Mutating a minibinder against a bacterial UvrD-helicase domain-containing protein

The target, a UvrD-helicase domain-containing protein: MMRVDRWVPSDNLKLEPNALLAATETERNLTLTAGPGAGKTEILAQRADFLLRTGTCRYPKRILAISFKVDASHNLKARVRKRGGPELAARLDSHTFHAFGKRIIDRFRLALTGRDALDADYSVGQARVQGQSITFQEMVPLAVTILETSVLARNAIRQTYSHVFLDEFQDCTKEQYALIKACFLDSGAKLVAVGDTKQRIMGWAGRSKASSRPMRRISTRKR

The starting binder: MTKEAKDLLKEYAKKYNLSDDEIEDFLLESIKLLIENPNIDVDKDEELVKKHHKEFSFLKMPYKDFFKLFKVFKKSYLKEGEKNKPKN

This is the structural model for those sequences.
Amino acid sequence: MMRVDRWVPSDNLKLEPNALLAATETERNLTLTAGPGAGKTEILAQRADFLLRTGTCRYPKRILAISFKVDASHNLKARVRKRGGPELAARLDSHTFHAFGKRIIDRFRLALTGRDALDADYSVGQARVQGQSITFQEMVPLAVTILETSVLARNAIRQTYSHVFLDEFQDCTKEQYALIKACFLDSGAKLVAVGDTKQRIMGWAGRSKASSRPMRRISTRKR
Amino acid sequence: MTKEAKDLLKEYAKKYNLSDDEIEDFLLESIKLLIENPNIDVDKDEELVKKHHKEFSFLKMPYKDFFKLFKVFKKSYLKEGEKNKPKN
Repeated sequence: MMRVDRWVPSDNLKLEPNALLAATETERNLTLTAGPGAGKTEILAQRADFLLRTGTCRYPKRILAISFKVDASHNLKARVRKRGGPELAARLDSHTFHAFGKRIIDRFRLALTGRDALDADYSVGQARVQGQSITFQEMVPLAVTILETSVLARNAIRQTYSHVFLDEFQDCTKEQYALIKACFLDSGAKLVAVGDTKQRIMGWAGRSKASSRPMRRISTRKR
Repeated sequence: MTKEAKDLLKEYAKKYNLSDDEIEDFLLESIKLLIENPNIDVDKDEELVKKHHKEFSFLKMPYKDFFKLFKVFKKSYLKEGEKNKPKN
């Protein structure tokens, strides 16, 4: 395990000073403003490498990354694999919001009761059919219901992830924000939110008993 | 899903070495596209299907195979929706 003060960006890359600060922050939640072409995927990949190689994200904890687009989700994991190798990349769980919500439902399906209960072979379809199908629009709200009503589900997620990357957070819907809050409010997880222009992570991070310091704001520019 | 869709998806998952996550991403994003474009005609709205394929370039699936898979999936999705409609 590498000491924090000995870590350098992988592959001999040079990060501009604010990107280096974003990659190496250990104590505070972050908001990161990264304009087009500013290399946010690289910054997040270097941060994942830093967290995992230094043990700041301590084994067996993992990093969760949530993106809006499937190609962004894949590109981040691919970049982490390129920079840190397959063993480090295996500790990054990179998903879209909807895919993450679906995983919560699939893993904790038995926490849904009454009219929300779902069969083991349920599907996502055009209409709600009790037990058998849910609509695409219901996935995130049902995941939120699970996390809000099941201490077991909430604890399992919080025991799995110590660090969270949120991409394009300015585009987050009310339901998607509720999912992140249900997962990580009061959890002690350290979050980086790219594009949190409404400061929604900042707001609840300041109210969380698990947060020891105020959120840090970092801006990066295209080189 | 129909048997046709399940069989083709299983075939292409093996052919292109797709992970369970990649398969689920394709299914969920395909449902999203169909919801956003309820009148899509896959044979006439080529720009939409090509854009969808481009979002999945990491699968390394040629457009021909992607188009076939999406077309079969759309057919399956619509058939499932017909089963849930009230009778006229």

Every structure and outcome here is predicted, and none comes from measurement.

The starting binder is the current lead, and its Ile31, on helix 2, rests against target Val124 and Phe136. Do the predictions make the I31A variant worth pursuing for binding?

Result: No, it is predicted to bind far worse. Ala31 makes no lasting contact, and binder Tyr77 loses its backbone hydrogen bond to target Gln126. Alanine is probably too small to fill the space between those nonpolar target side chains.

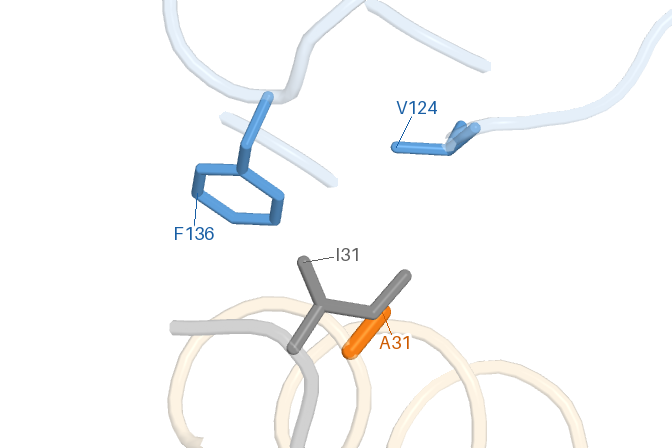
I31A beside target Val124 and Phe136, with the old side chain gray, the new one orange and target residues blue. Throughout, dashed lines are the polar contacts of just the one model drawn; the text goes by what most predictions agree on, which may be fewer bonds.

The next variant combines I31Y, E55R and F58Y. Binder Ile31 touches target Val124 and Phe136, Glu55 lies near the like charge of target Asp71, and Phe58 covers target Val70, Asp71 and His74. Claim: this variant is a better predicted binder than the current lead. Agree or disagree?

Result: Disagree; its modelled binding is worse. Tyr31 hydrogen-bonds to the backbone of target Val124 but trades Phe136 for Gly125. Arg55 only grazes the target, and Tyr58 keeps just target His74. Lost nonpolar packing may outweigh the new bond, though no single mutation can be blamed.

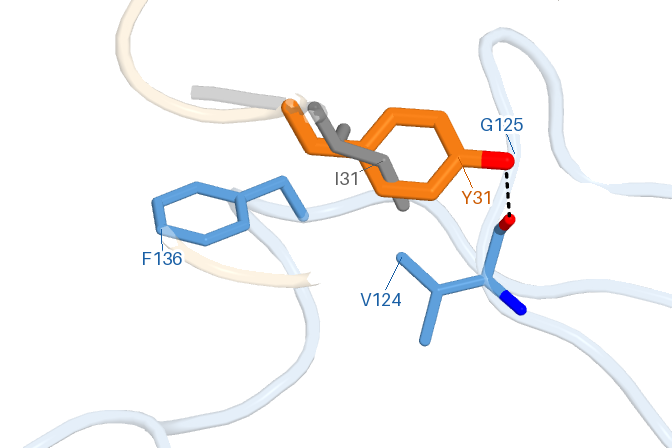
I31Y with target Val124, Gly125 and Phe136.

Binder Tyr77, on helix 4, lies against target Gly125 and Gln126, with a backbone hydrogen bond to the latter. Which better describes the Y77T variant in the predictions: a stronger binder than the current lead, or a weaker one?

Result: A far weaker predicted binder. Thr77 has no stable contact, and binder Ile31 slips off target Phe136, although Ile35 picks up target Gln126. Threonine seems too short to reach this target loop.

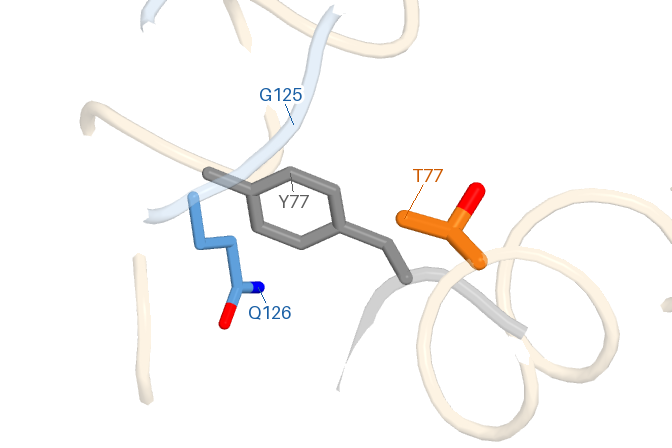
Y77T with target Gly125 and Gln126.

Binder Leu28, on helix 2, nestles against target Ala99 and Met139. Is the L28R variant worth pursuing for predicted binding?

Result: No, it is expected to bind far worse. The variant cannot be placed reliably on the target, so its contacts are unknown. A plausible cause is the cost of burying a charge against nonpolar side chains.

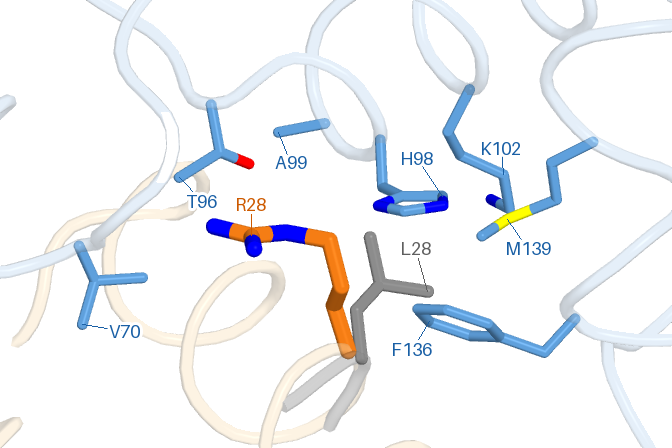
L28R laid onto the earlier design's pose, among target residues including Ala99, Phe136 and Met139.

I31A, K32Q and H53Y come together. Binder Ile31 touches target Val124 and Phe136, Lys32 leans on that same Phe136, and His53, on helix 3, has no regular target partner. Claim: this variant is predicted to outbind the current lead. Agree or disagree?

Result: Disagree; computed binding is far worse. Ala31 and Gln32 both touch target Phe136, while Gln32 hydrogen-bonds to target His98, which binder Leu28 also meets. Tyr53 stays unengaged. Ala31 misses target Val124, and since I31A alone is so costly, it may explain the drop.

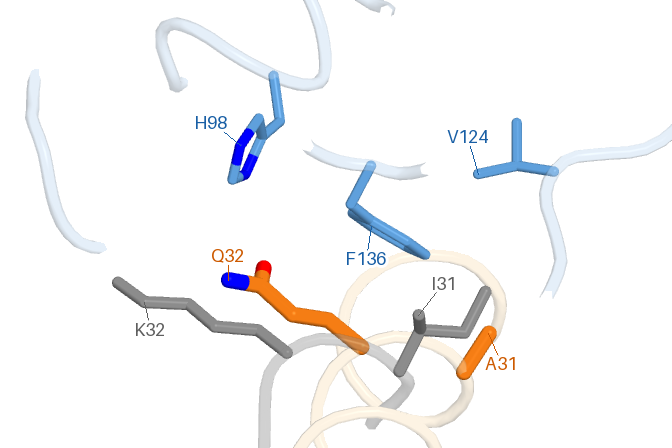
K32Q and I31A with target His98, Val124 and Phe136.

Binder Ile35, late in helix 2, sits against target Phe136. Is the I35V variant better described as a stronger or a weaker predicted binder than the current lead?

Result: A stronger one in the predictions, so I35V is carried forward. Val35 only brushes target Phe136 and Gln137. A smaller side chain might ease crowding, but the contacts do not explain the gain.

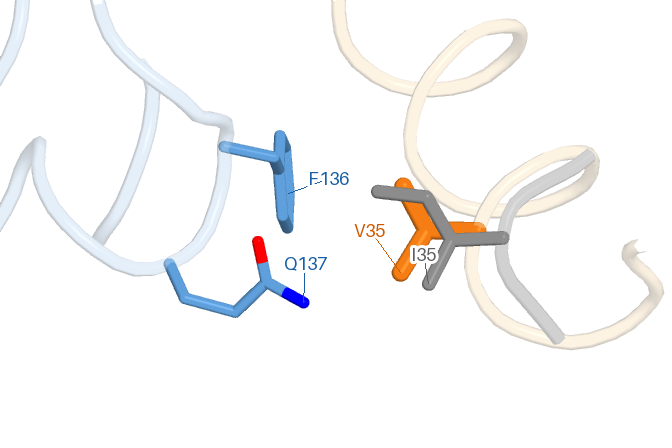
I35V with target Phe136 and Gln137.

K32Y, Y77N and N84G alter binder Lys32, which touches target Phe136; Tyr77, which holds target Gly125 and Gln126; and Asn84, in the tail loop, which meets target Val129. Do the predictions make this variant worth pursuing?

Result: No, it is modelled to bind far worse. Tyr32 contacts target His98 and Phe136, but Asn77 and Gly84 disengage, and binder Glu24 loses its salt bridge to target Lys102. Given Y77T, shortening residue 77 is a likely contributor.

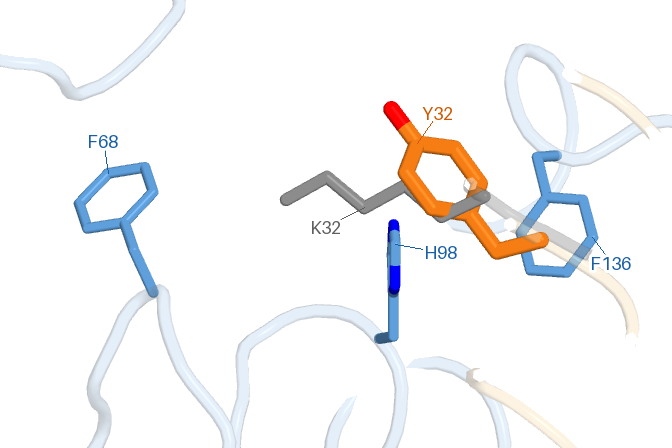
K32Y with target Phe68, His98 and Phe136.

Another variant carries I31Y, K32E and Y77H. Binder Ile31 and Lys32 share target Phe136, Ile31 also reaches target Val124, and Tyr77 lies along target Gly125 and Gln126. Claim: its predicted binding beats the current lead's. Agree or disagree?

Result: Disagree; it is predicted to bind far worse. Glu32 stays on target Phe136, but Tyr31 again leaves it. His77 hydrogen-bonds to target Gln126 while losing Gly125. The packing lost at binder positions 31 and 77 may matter, though the effects cannot be separated.

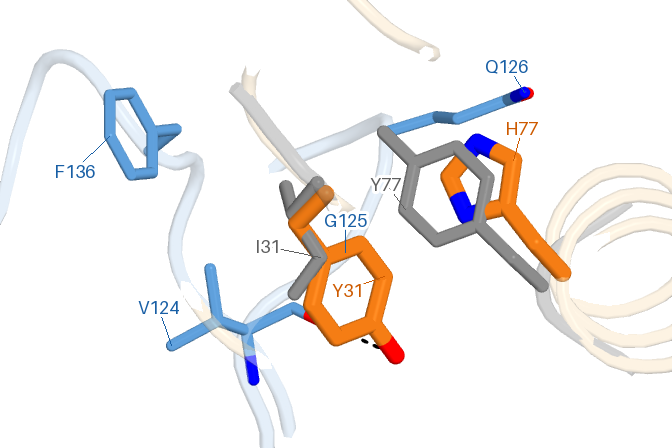
I31Y and Y77H with target Val124, Gly125, Gln126 and Phe136.

E24L, E82F and N84Y change helix 2 and the tail. Binder Glu24 forms a salt bridge with target Lys102 but lies near the negative Asp106 of the target. Binder Glu82 skims target Gln126, and Asn84 touches target Val129. Which fits this variant: a stronger predicted binder than the current lead, or a weaker one?

Result: A stronger predicted binder, and all three mutations join I35V in the current lead. Leu24 rests on target Lys102, to which the backbone of Tyr84 hydrogen-bonds. Phe82 lies against target Val124 and pairs with it backbone to backbone. Binder Leu28 gains target His98 and Phe136, although Ile31 leaves target Val124 and Tyr77 loses its bond to target Gln126. Less charge repulsion and a better-anchored tail could both contribute.

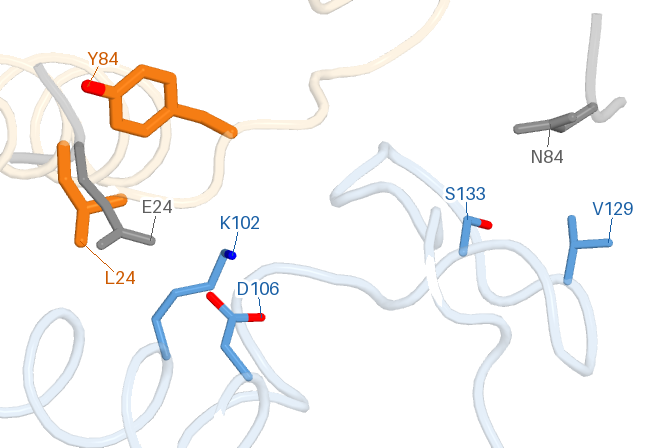
E24L and N84Y with target Lys102, Asp106, Val129 and Ser133.

Binder Leu78, on helix 4, touches target Gln126. Is the L78T variant worth pursuing?

Result: Not for binding, which is predicted to be about unchanged. Thr78 makes only glancing contact with Gln126, suggesting that leucine gains little from this polar neighbor.

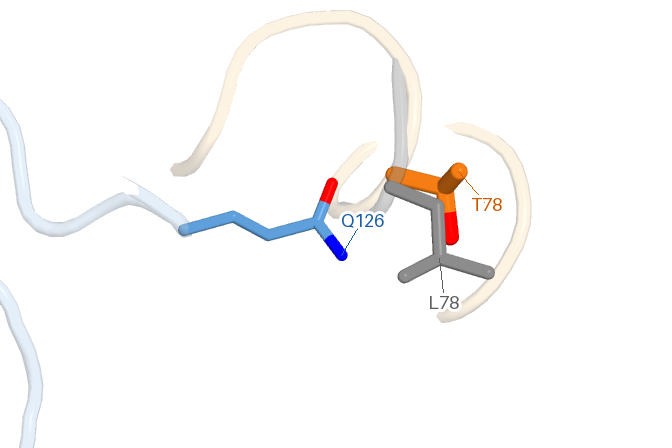
L78T with target Gln126.

F58G, K83R and K85L come next. Binder Phe58 covers target Val70, Asp71 and His74. Binder Lys83 runs along target Asp121, Tyr122 and Ser123, forming a salt bridge with Asp121 and a hydrogen bond to its backbone, while Lys85 touches target Asp106. Claim: this variant is a better predicted binder than the current lead. Agree or disagree?

Result: Disagree; its computed binding is worse. Gly58 and Leu85 lose touch with the target. Arg83 keeps the hydrogen bond but not the salt bridge, and binder Tyr84 loses its bond to target Lys102. Both the missing ring and a looser tail may be responsible.

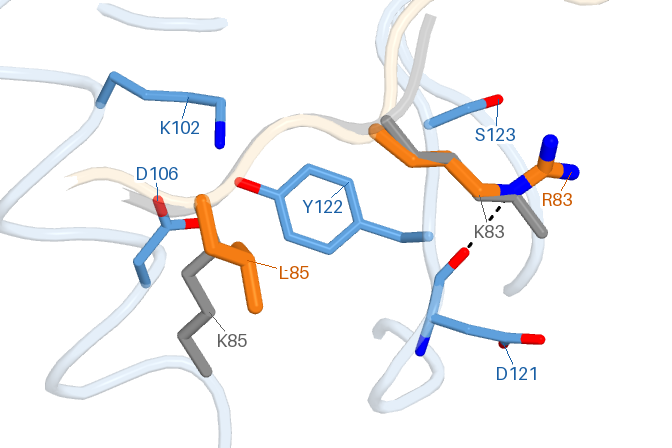
K83R and K85L with target Lys102, Asp106, Asp121, Tyr122 and Ser123.

D21N, Y84Q and P86Y act near target Lys102 and Arg103. Binder Asp21 forms a salt bridge with that arginine, Pro86 rests against it, and the backbone of Tyr84 bonds to the lysine. Is this variant predicted to be a stronger binder than the current lead, or a weaker one?

Result: Neither; modelled binding is about equivalent, and the lead stays. Asn21 scarcely reaches target Arg103, while Tyr86 spreads over target Ala99, Lys102 and Arg103 and bonds through its backbone to target Asp106. These changes may offset each other. Gln84 keeps the backbone bond, which evidently needs no tyrosine.

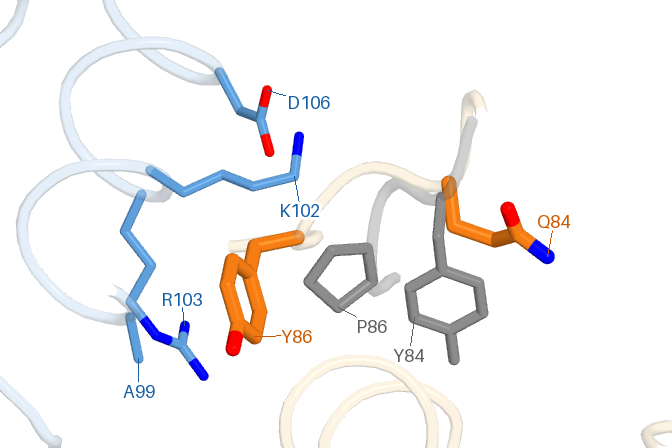
P86Y and Y84Q with target Ala99, Lys102, Arg103 and Asp106.

F58L, F82L and P86E replace binder Phe58, on target Val70, Asp71 and His74; Phe82, on target Val124; and Pro86, on target Arg103. Is this variant worth pursuing?

Result: Not for binding; the prediction is about the same. Leu58 touches target His74 and Asn75, Leu82 retains the backbone pairing with target Val124, and Glu86 forms a salt bridge with target Arg103. Leucine may be an adequate nonpolar substitute, or the salt bridge may compensate for lost packing.

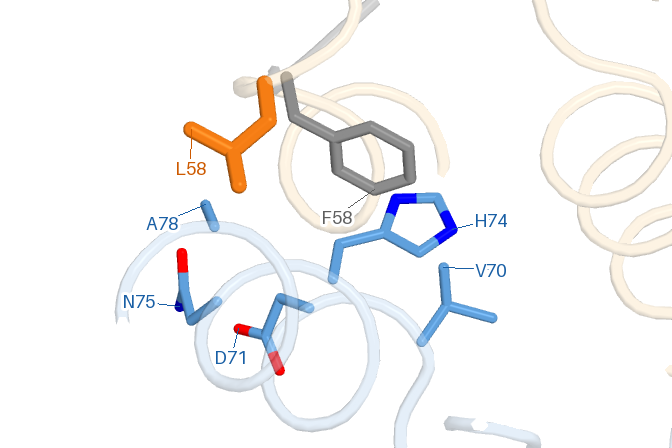
F58L with target Val70, Asp71, His74, Asn75 and Ala78.

L24K, K83E and P86L replace binder Leu24, against target Lys102; Lys83, paired with target Asp121; and Pro86, against target Arg103. Claim: this variant is predicted to bind better than the current lead. Agree or disagree?

Result: Disagree; it is expected to bind worse. Lys24 puts a positive charge near target Arg103, Glu83 loses target Asp121 and keeps only Ser123, and Leu86 finds no steady partner. Mismatched charges are a likely cause, though neither is tested alone.

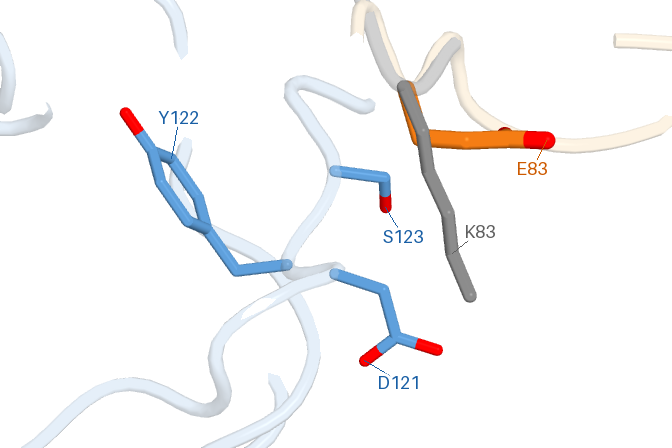
K83E with target Asp121, Tyr122 and Ser123.

F82L now appears alone, replacing the binder ring that lies on target Val124. Which better describes it: a stronger predicted binder than the current lead, or a weaker one?

Result: Neither; computed binding is about equal. Leu82 gives up the packing but keeps the backbone hydrogen bond with Val124, and binder Asn88 gains a hydrogen bond to target Arg103. The ring itself appears dispensable.

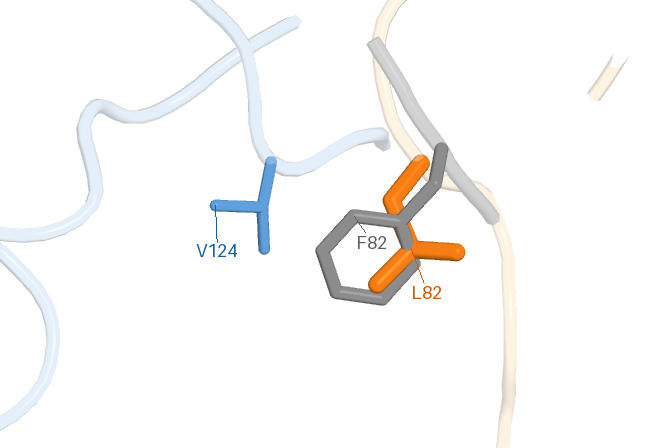
F82L with target Val124.

In the current lead, Leu28 sits among target His98, Ala99, Phe136 and Met139. Do the predictions make the L28W variant worth pursuing?

Result: No, it is predicted to bind worse. Trp28 keeps target Ala99 and Met139 but swaps His98 and Phe136 for Lys102 and Val124, on which binder Leu24 and Phe82 respectively no longer pack. The bulky ring probably crowds its neighbors.

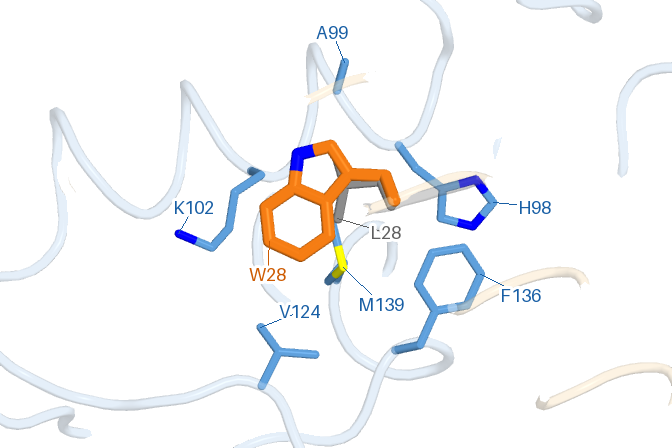
L28W with target His98, Ala99, Lys102, Val124, Phe136 and Met139.

E29Y, Y77H and K83W replace binder Glu29, against target Val70; Tyr77, which lies on target Gly125 and Gln126 and hydrogen-bonds to the Gly125 backbone; and Lys83, paired with target Asp121. Claim: this variant has better predicted binding than the current lead. Agree or disagree?

Result: Disagree; modelled binding is far worse. Tyr29 shifts to target Thr96, and His77 keeps the packing without the hydrogen bond. Trp83 bonds to the backbone of target Ala120 but cannot form the salt bridge, and binder Ile31 leaves target Phe136. These losses plausibly add up.

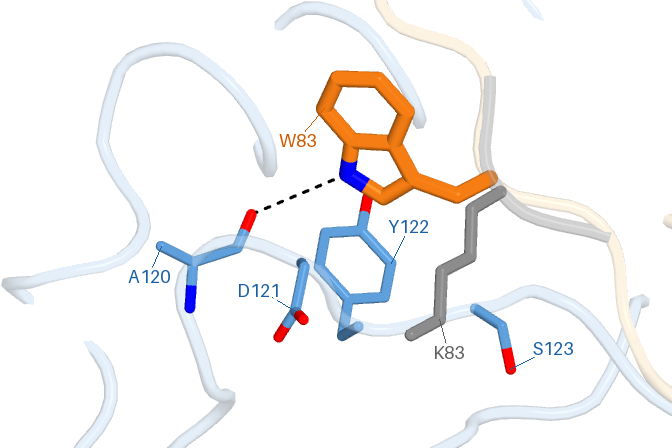
K83W with target Ala120, Asp121, Tyr122 and Ser123.

The best design overall carries E24L, I35V, E82F and N84Y. It is predicted to bind far better than the start, with a confidently modelled interface.

Its sequence: MTKEAKDLLKEYAKKYNLSDDEILDFLLESIKLLVENPNIDVDKDEELVKKHHKEFSFLKMPYKDFFKLFKVFKKSYLKEGFKYKPKN

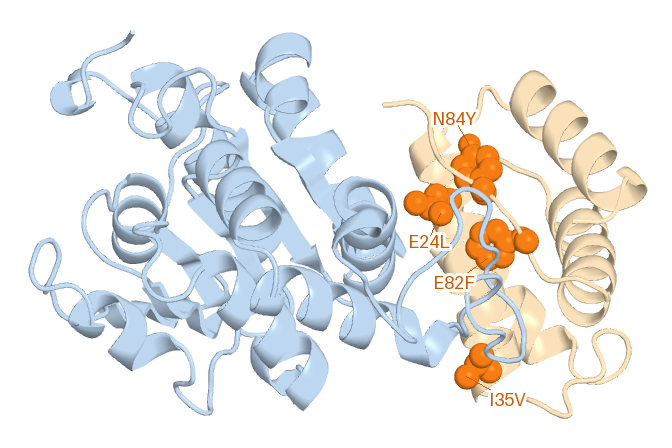
The final complex, with the target pale blue, the binder pale orange and side chains that differ from the start as orange spheres.

What does this target want from a binder? The predictions favor medium-sized nonpolar side chains on helix 2: Leu28 among target His98, Ala99, Phe136 and Met139, with Ile31 and the smaller Val35 beside target Phe136. They also favor Tyr77 along target Gly125 and Gln126, since every variant replacing it fares far worse. Mutations tested in groups suggest an uncharged residue at binder position 24, a sizeable nonpolar one at 58, and Lys83 facing target Asp121. The tail bonds to target Val124 and Lys102 through its backbone, leaving some freedom in side chains 82 and 84.

The predictions argue against arginine or tryptophan at binder position 28, alanine at 31 and shorter side chains at 77. With less certainty, they also disfavor tyrosine at 31, glycine at 58, a positive charge beside target Arg103 and a negative one beside target Asp121.